Target, a Cthe-2314-like HEPN domain-containing protein from Gammaproteobacteria (possibly a single domain of it): MLANRQELNANYEQSLFSAFTNYQFVESLLRDYIVTAYAIIKIKVSFSNVMAFEYSKKDIETFGLDRLNSTFKKLCHNKALSAAIKEVSQIRNELAHEAFFQKFKDQLSEVSDEQLFEKTCKFLDCRSKLEPIITKLLRELSLIQAELKSLSG

Starting design, a 67-residue minibinder: MDIKDFAKFQVKQGNPEMIKPILEFLIDQGDDELLEELIEEVIKHNGDDPEVRKLLDDILEKYFEKK

The site spanned two helical stretches of the target. On the first, binder Met1, Ile3, Phe6 and Phe9 covered a surface around target Thr21 and Phe25, and binder Gln13 hydrogen-bonded to target Gln14. On the second, binder helix 2 ran from target Glu131 to Gln145, past the nonpolar Ile134, Leu138 and Leu141. Each chain had a Phe25 of its own.

None of these binders was made or assayed, and all structures and binding effects were computed predictions. Each mutant was built on and compared with the reference, meaning the best design up to that point, initially the starting design.

## Mutant 1: F25W

With F25W, predicted binding went down sharply. Binder Phe25, in helix 2, had rested against target Leu138, Leu141 and Ser142, whereas the mutant could not be placed reliably on the target. Tryptophan is also aromatic, so its larger ring system may have been the wrong shape for this patch.

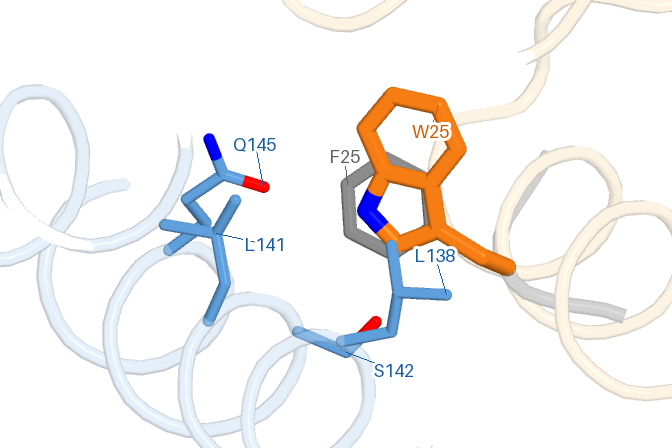
F25W beside target Leu138, Leu141, Ser142 and Gln145, with the old side chain in gray, the new one in orange and target residues in blue. Each close-up shows one of several predicted models, with close polar atoms joined by dashes; only those that persist from model to model count as bonds in the text.

## Mutant 2: M18D

Versus the reference, M18D was predicted to be a much weaker binder. Binder Met18, in helix 2, had lain against target Glu131 and Ile134, and no dependable complex emerged with aspartate. The substitution probably removed nonpolar cover from the isoleucine while bringing a negative charge close to the glutamate.

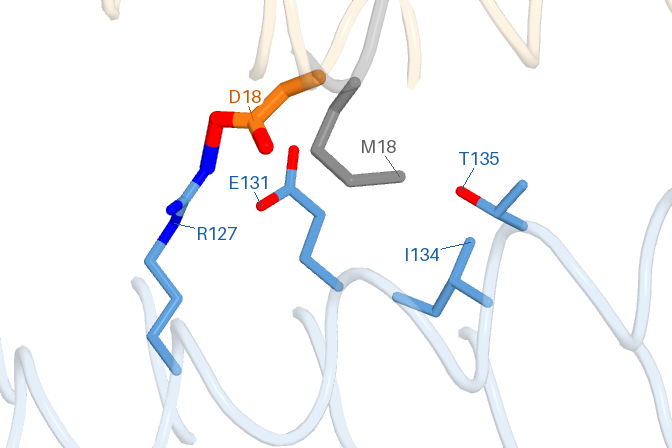
M18D with target Arg127, Glu131, Ile134 and Thr135.

## Mutant 3: V42T

The predicted affinity of V42T registered a rise, and this mutant became the reference. Binder position 42, in helix 3, made no persistent contact with the target as either valine or threonine. The substitution exchanged a methyl group for a hydroxyl with little change in size, and the contacts did not explain the gain.

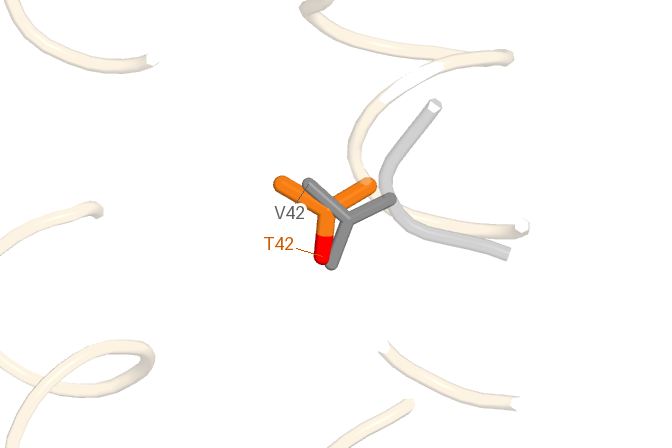
V42T, with no target residue near enough to be shown.

## Mutant 4: F25V and Q29E

For predicted binding to the target, F25V with Q29E was very harmful. In helix 2, binder Phe25 had covered target Leu138 and Leu141, and binder Gln29 had hydrogen-bonded to target Gln145. The mutant had no well-defined binding mode. Valine may have been too short to cover the leucines, and glutamate replaced a neutral amide with a charged group unable to donate a hydrogen bond, but the two effects could not be separated.

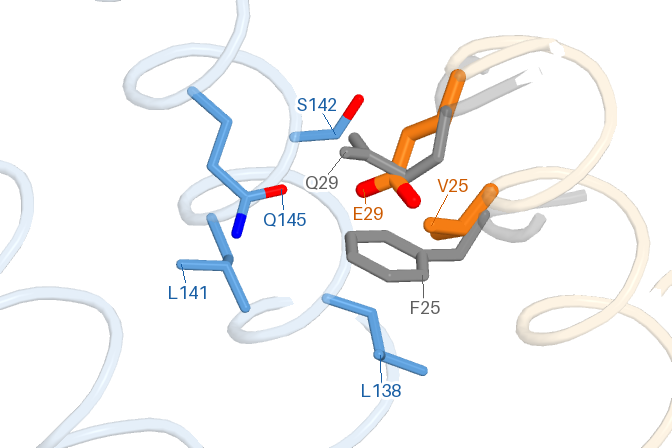
F25V and Q29E with target Leu138, Leu141, Ser142 and Gln145.

## Mutant 5: I3F and F25V

When I3F was combined with F25V, modelled binding fell steeply. Binder Ile3, in helix 1, had leaned on target Phe25, while binder Phe25 had met the leucines of the other stretch. With both halves of the interface altered, the binder's placement became uncertain. The shared F25V was a plausible cause of this loss and the previous one, although a cost from the bulkier Phe3 could not be excluded.

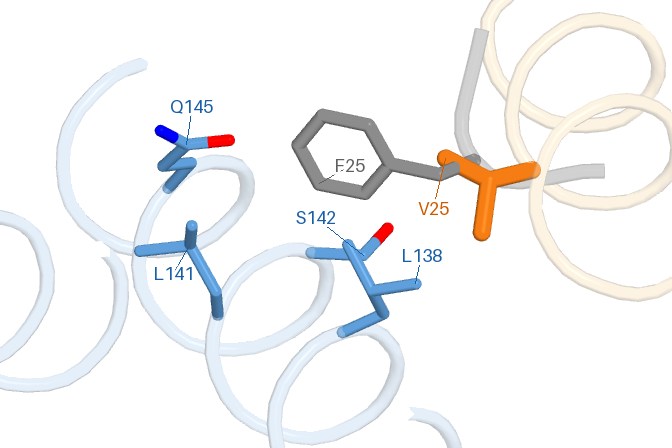
The F25V substitution of this pair, with target Leu138, Leu141, Ser142 and Gln145.

## Mutant 6: F6Q and F9I

Compared with the reference, the mutant carrying F6Q and F9I was expected to be the weaker binder. In helix 1, binder Phe6 had bridged the two stretches, touching target Thr21, Asn22, Phe25 and Ile134, whereas Gln6 reached only target Gln24 and Phe25. Binder Phe9 had contacted target Phe17, Ser18 and Thr21, of which Ile9 kept Thr21.

Elsewhere, binder Ile3 gained target Ser28, Leu29 and Asp32. Binder Met1 left target Thr21, binder Phe25 left target Ser142, and the hydrogen bond from binder Gln13 to target Gln14 disappeared. These changes suggested that the binder had shifted into a less favorable position.

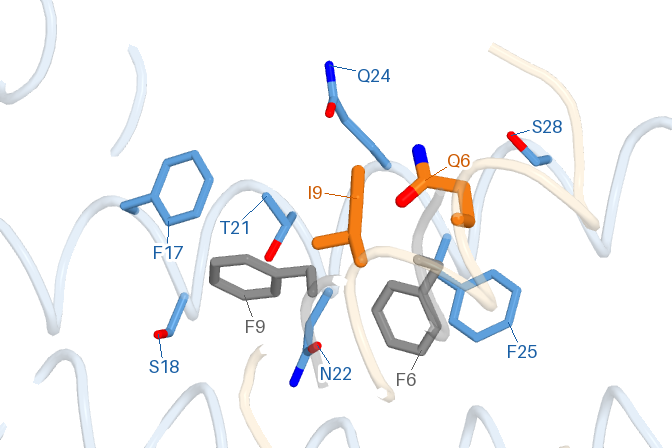
F6Q and F9I with target Phe17, Ser18, Thr21, Asn22, Gln24, Phe25 and Ser28.

## Mutant 7: M1F and F6L

The computed affinity for M1F with F6L showed a large drop. Binder Met1, in the N-terminal loop, had touched target Thr21 and formed a backbone hydrogen bond to target Ser28; Phe1 instead lay against target Gln24. Binder Leu6, like Gln6, met target Gln24 and Phe25 without reaching Ile134.

Binder Ile3 moved from target Phe25 to Leu29 and Asp32, binder Phe9 lost target Ser18, and binder Gln10 gained a hydrogen bond to target Asn22. Nonpolar character alone seemed insufficient at position 6, though M1F may have shared in the loss.

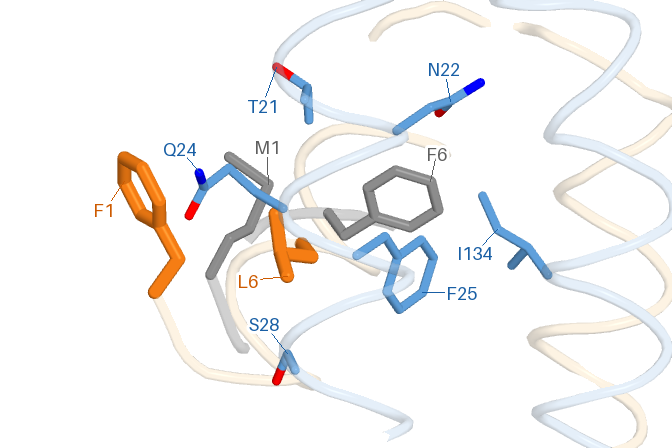
M1F and F6L with target Thr21, Asn22, Gln24, Phe25, Ser28 and Ile134.

## Mutant 8: M1H and Q10S

For binding to the target, M1H with Q10S was predicted to be harmful. Binder His1 held no lasting contact, giving up those of Met1 with target Thr21 and Ser28. Binder position 10, in helix 1, remained marginal, grazing target Asn22 as glutamine and target Phe25 as serine.

Binder Ile3 traded target Phe25 for Ser28, Leu29 and Asp32, binder Phe6 lost target Asn22, and binder Gln13 lost its hydrogen bond to target Gln14. The more polar histidine may have anchored the N-terminus poorly, but neither substitution was examined alone.

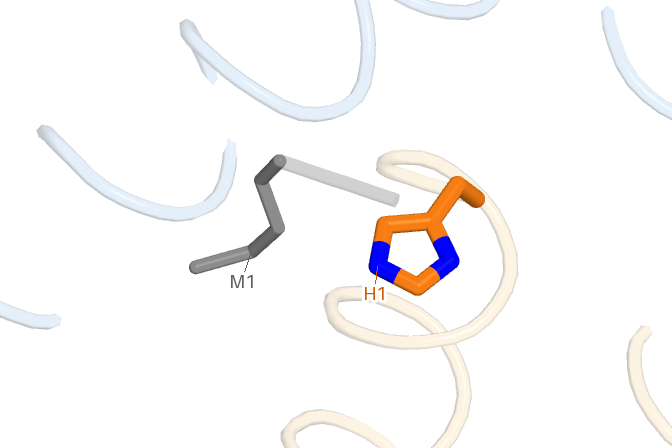
M1H, with the old binder superimposed on the new pose and no target residue near enough to be shown.

## Mutant 9: L55M

With L55M, predicted binding stayed about where it was, and the substitution was not kept. Binder position 55, in helix 4, had no sustained contact with the target before or after. A conservative nonpolar exchange outside the interface was consistent with little effect.

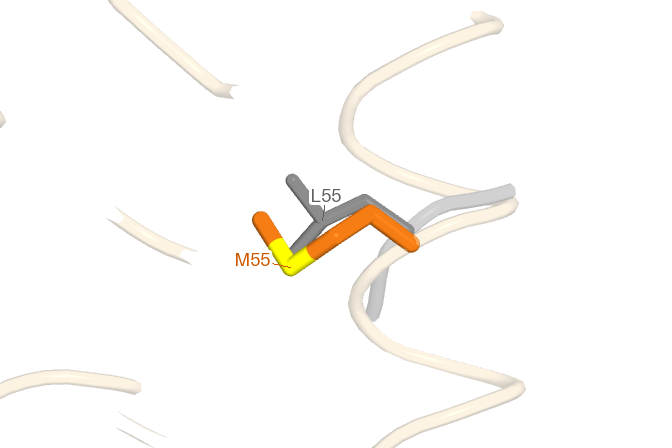
L55M, with no target residue within drawing range.

## Mutant 10: Q13E

Versus the reference, Q13E was modelled as a roughly equal binder and was not carried forward. Binder Glu13, in helix 1, preserved the glutamine's hydrogen bond to target Gln14 and added a salt bridge with target Arg127. The attraction may have been offset by the cost of removing water from the charged groups.

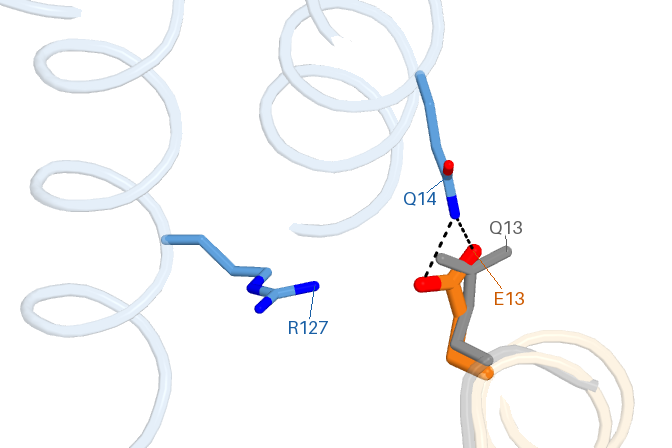
Q13E with target Gln14 and Arg127.

## Mutant 11: F25L

For F25L, the predicted affinity was far lower. The fit of binder Phe25 against target Leu138, Leu141 and Ser142 gave way to an unreliable model of the complex. Since tryptophan, leucine and both valine-containing pairs all fared badly, this patch appeared to favor the particular size and flat shape of a phenyl ring.

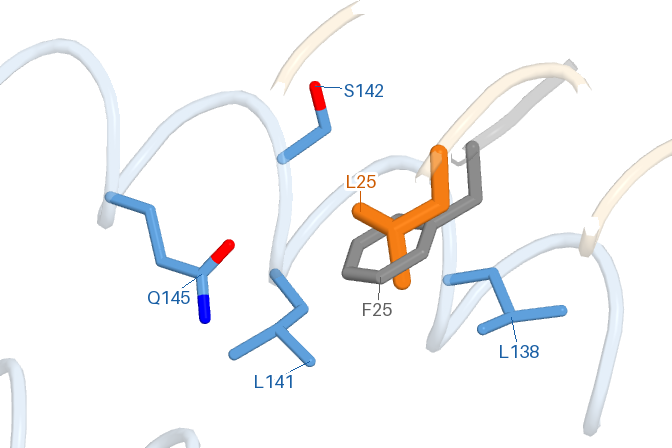
F25L with target Leu138, Leu141, Ser142 and Gln145.

## Mutant 12: F6V

For modelled binding, F6V was severely detrimental. Binder Phe6 had sat among target Thr21, Asn22, Phe25 and Ile134, and the valine mutant yielded no trustworthy bound arrangement. This single substitution showed that position 6 mattered in its own right. Valine, like glutamine and leucine, probably lacked the breadth to bridge the two target stretches.

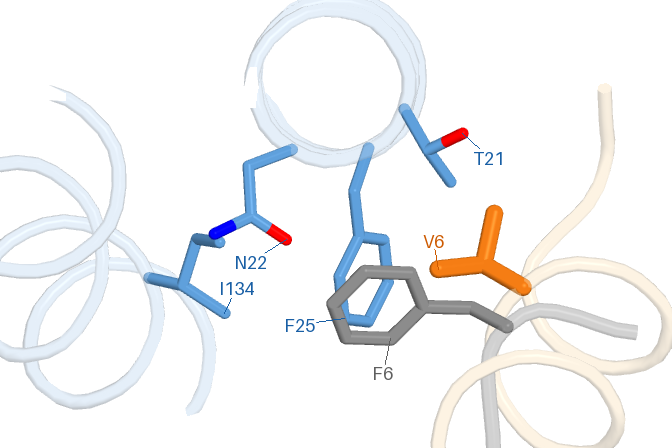
F6V with target Thr21, Asn22, Phe25 and Ile134.

## Mutant 13: E17A

Predicted binding held roughly steady with E17A, and the reference was retained. Binder Glu17, in helix 2, had only brushed target Glu131 and Thr135, and Ala17 made no regular contact. Removing a negative charge near target Glu131 might have relieved repulsion, but the side chain was apparently too peripheral to matter.

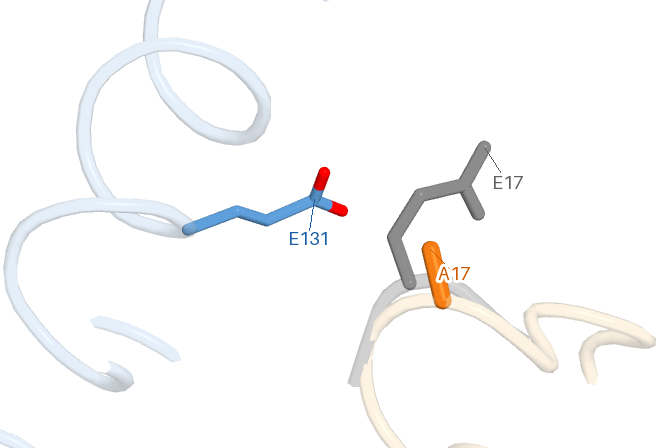
E17A with target Glu131.

## Mutant 14: F9I

Against the reference, F9I was predicted to be the stronger binder, and it was carried forward with V42T. Binder Ile9 kept the phenylalanine's contacts with target Phe17 and Thr21 but not Ser18, and binder Gln13 lost its hydrogen bond to target Gln14. No new packing accounted for the gain, although the smaller, branched side chain may have fitted more comfortably. In hindsight, F6Q was the likely source of the loss in mutant 6.

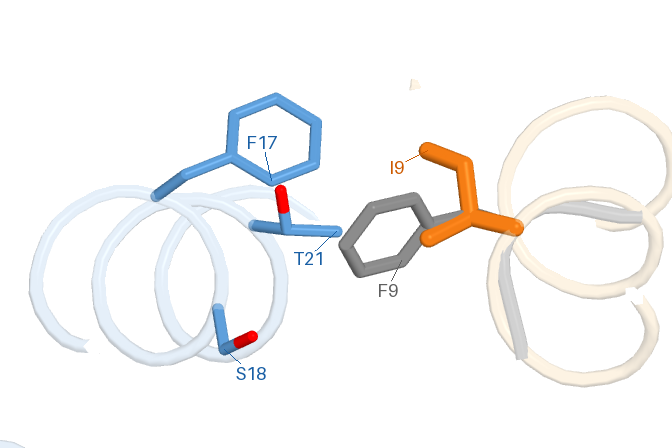
F9I with target Phe17, Ser18 and Thr21.

## Mutant 15: M1I and Q13F

The computed affinity for M1I with Q13F showed an increase, and both substitutions entered the reference. Binder Ile1 retained the backbone hydrogen bond to target Ser28, while its side chain lay against target Gln24 and Phe25 instead of Thr21. Binder Gln13, by then hydrogen-bonded to target Ser18, became a phenylalanine with no stable target contact. Binder Asn15 also gained packing against target Glu131.

Unlike phenylalanine and histidine at position 1, isoleucine combined side-chain packing with the backbone bond. This offered a possible explanation, but the gain could not be assigned to either substitution.

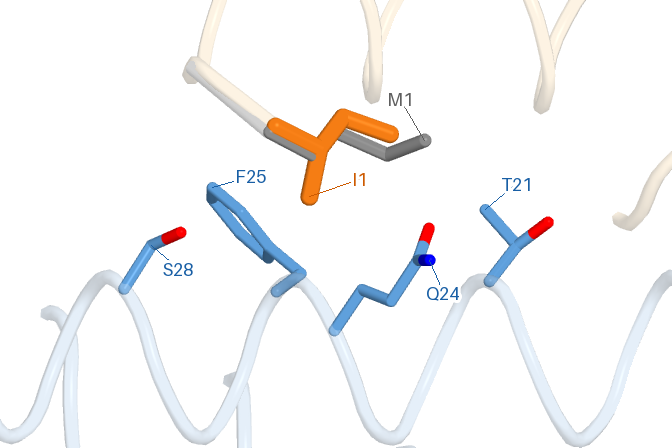
M1I with target Thr21, Gln24, Phe25 and Ser28.

## Mutant 16: Y63W

For predicted binding to the target, Y63W was essentially inconsequential and was not adopted. Neither aromatic residue at binder position 63, in helix 4, engaged the target consistently. A hydrogen bond appeared elsewhere, between binder Gln10 and target Asn22, without evident benefit.

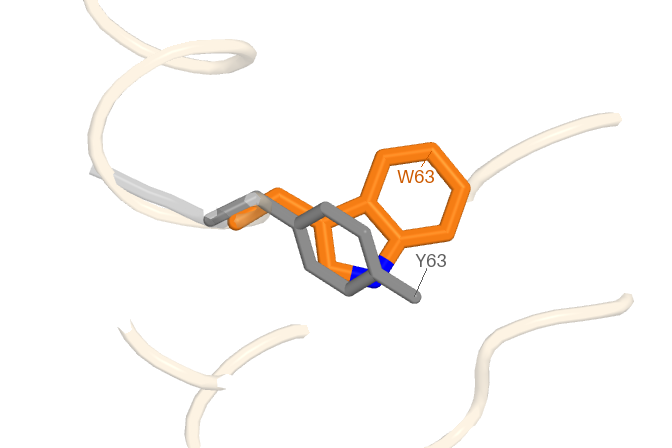
Y63W, with no target residue close enough to appear.

## Mutant 17: I22R and D28S

With I22R and D28S together, expected binding went down greatly. In helix 2, binder Ile22 had lightly touched target Leu138, and binder Asp28 had hydrogen-bonded to target Ser142. The mutant could not be positioned with any certainty. Arginine may have forced a long, charged side chain into nonpolar surroundings, and serine may have been too short to keep the hydrogen bond; either could have contributed.

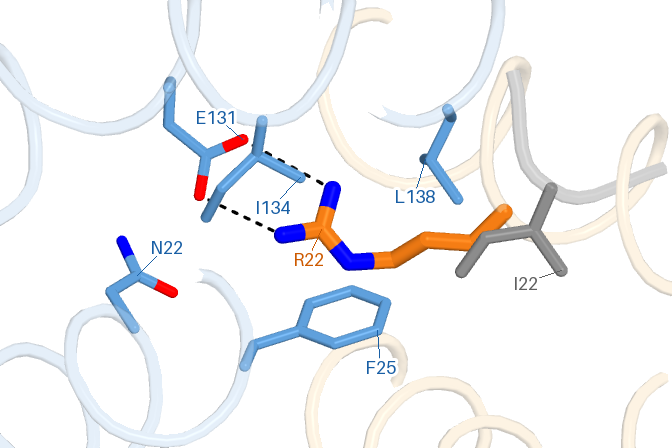
I22R with target Asn22, Phe25, Glu131, Ile134 and Leu138.

## Final design

The best design carried M1I, F9I, Q13F and V42T. It was predicted to bind far better than the starting design, and its interface was modelled with confidence.

Final sequence: IDIKDFAKIQVKFGNPEMIKPILEFLIDQGDDELLEELIEETIKHNGDDPEVRKLLDDILEKYFEKK

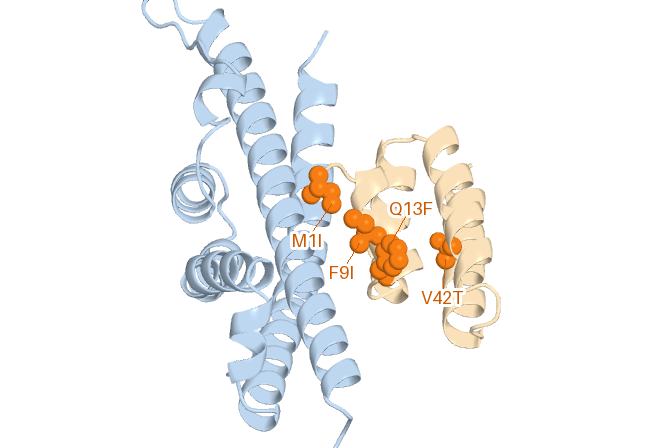
The whole final complex, with the target in pale blue, the binder in pale orange and the side chains that differ from the start as orange spheres.

## Preferences of the target

The predictions favored phenylalanine at binder positions 6 and 25. The first bridged target Thr21, Asn22 and Phe25 to Ile134, and the second covered target Leu138, Leu141 and Ser142. Every mutant that replaced either ring fared worse. At binder position 18, beside target Glu131 and Ile134, methionine was strongly preferred to aspartate.

Around these anchors, the predictions favored aliphatic side chains: binder Ile9 against target Phe17 and Thr21 and, on evidence shared with Q13F, binder Ile1 against target Gln24 and Phe25 with its backbone bonded to Ser28. The best model also kept binder Ile3 on target Phe25, binder Pro21 on target Thr135, and hydrogen bonds from binder Asn15, Asp28 and Gln29 to target Glu131, Ser142 and Gln145, respectively, though none of these was varied alone. Away from the interface, binder Thr42 was favored for unclear reasons.

The predictions argued against resizing either anchoring ring or placing a negative charge at binder position 18. Less certainly, because the evidence came from pairs, they disfavored phenylalanine or histidine at position 1 and arginine at position 22. Charge adjustments at the edge, at positions 13 and 17, brought no predicted benefit, so the target appeared chiefly to reward well-fitted nonpolar side chains across both helical stretches.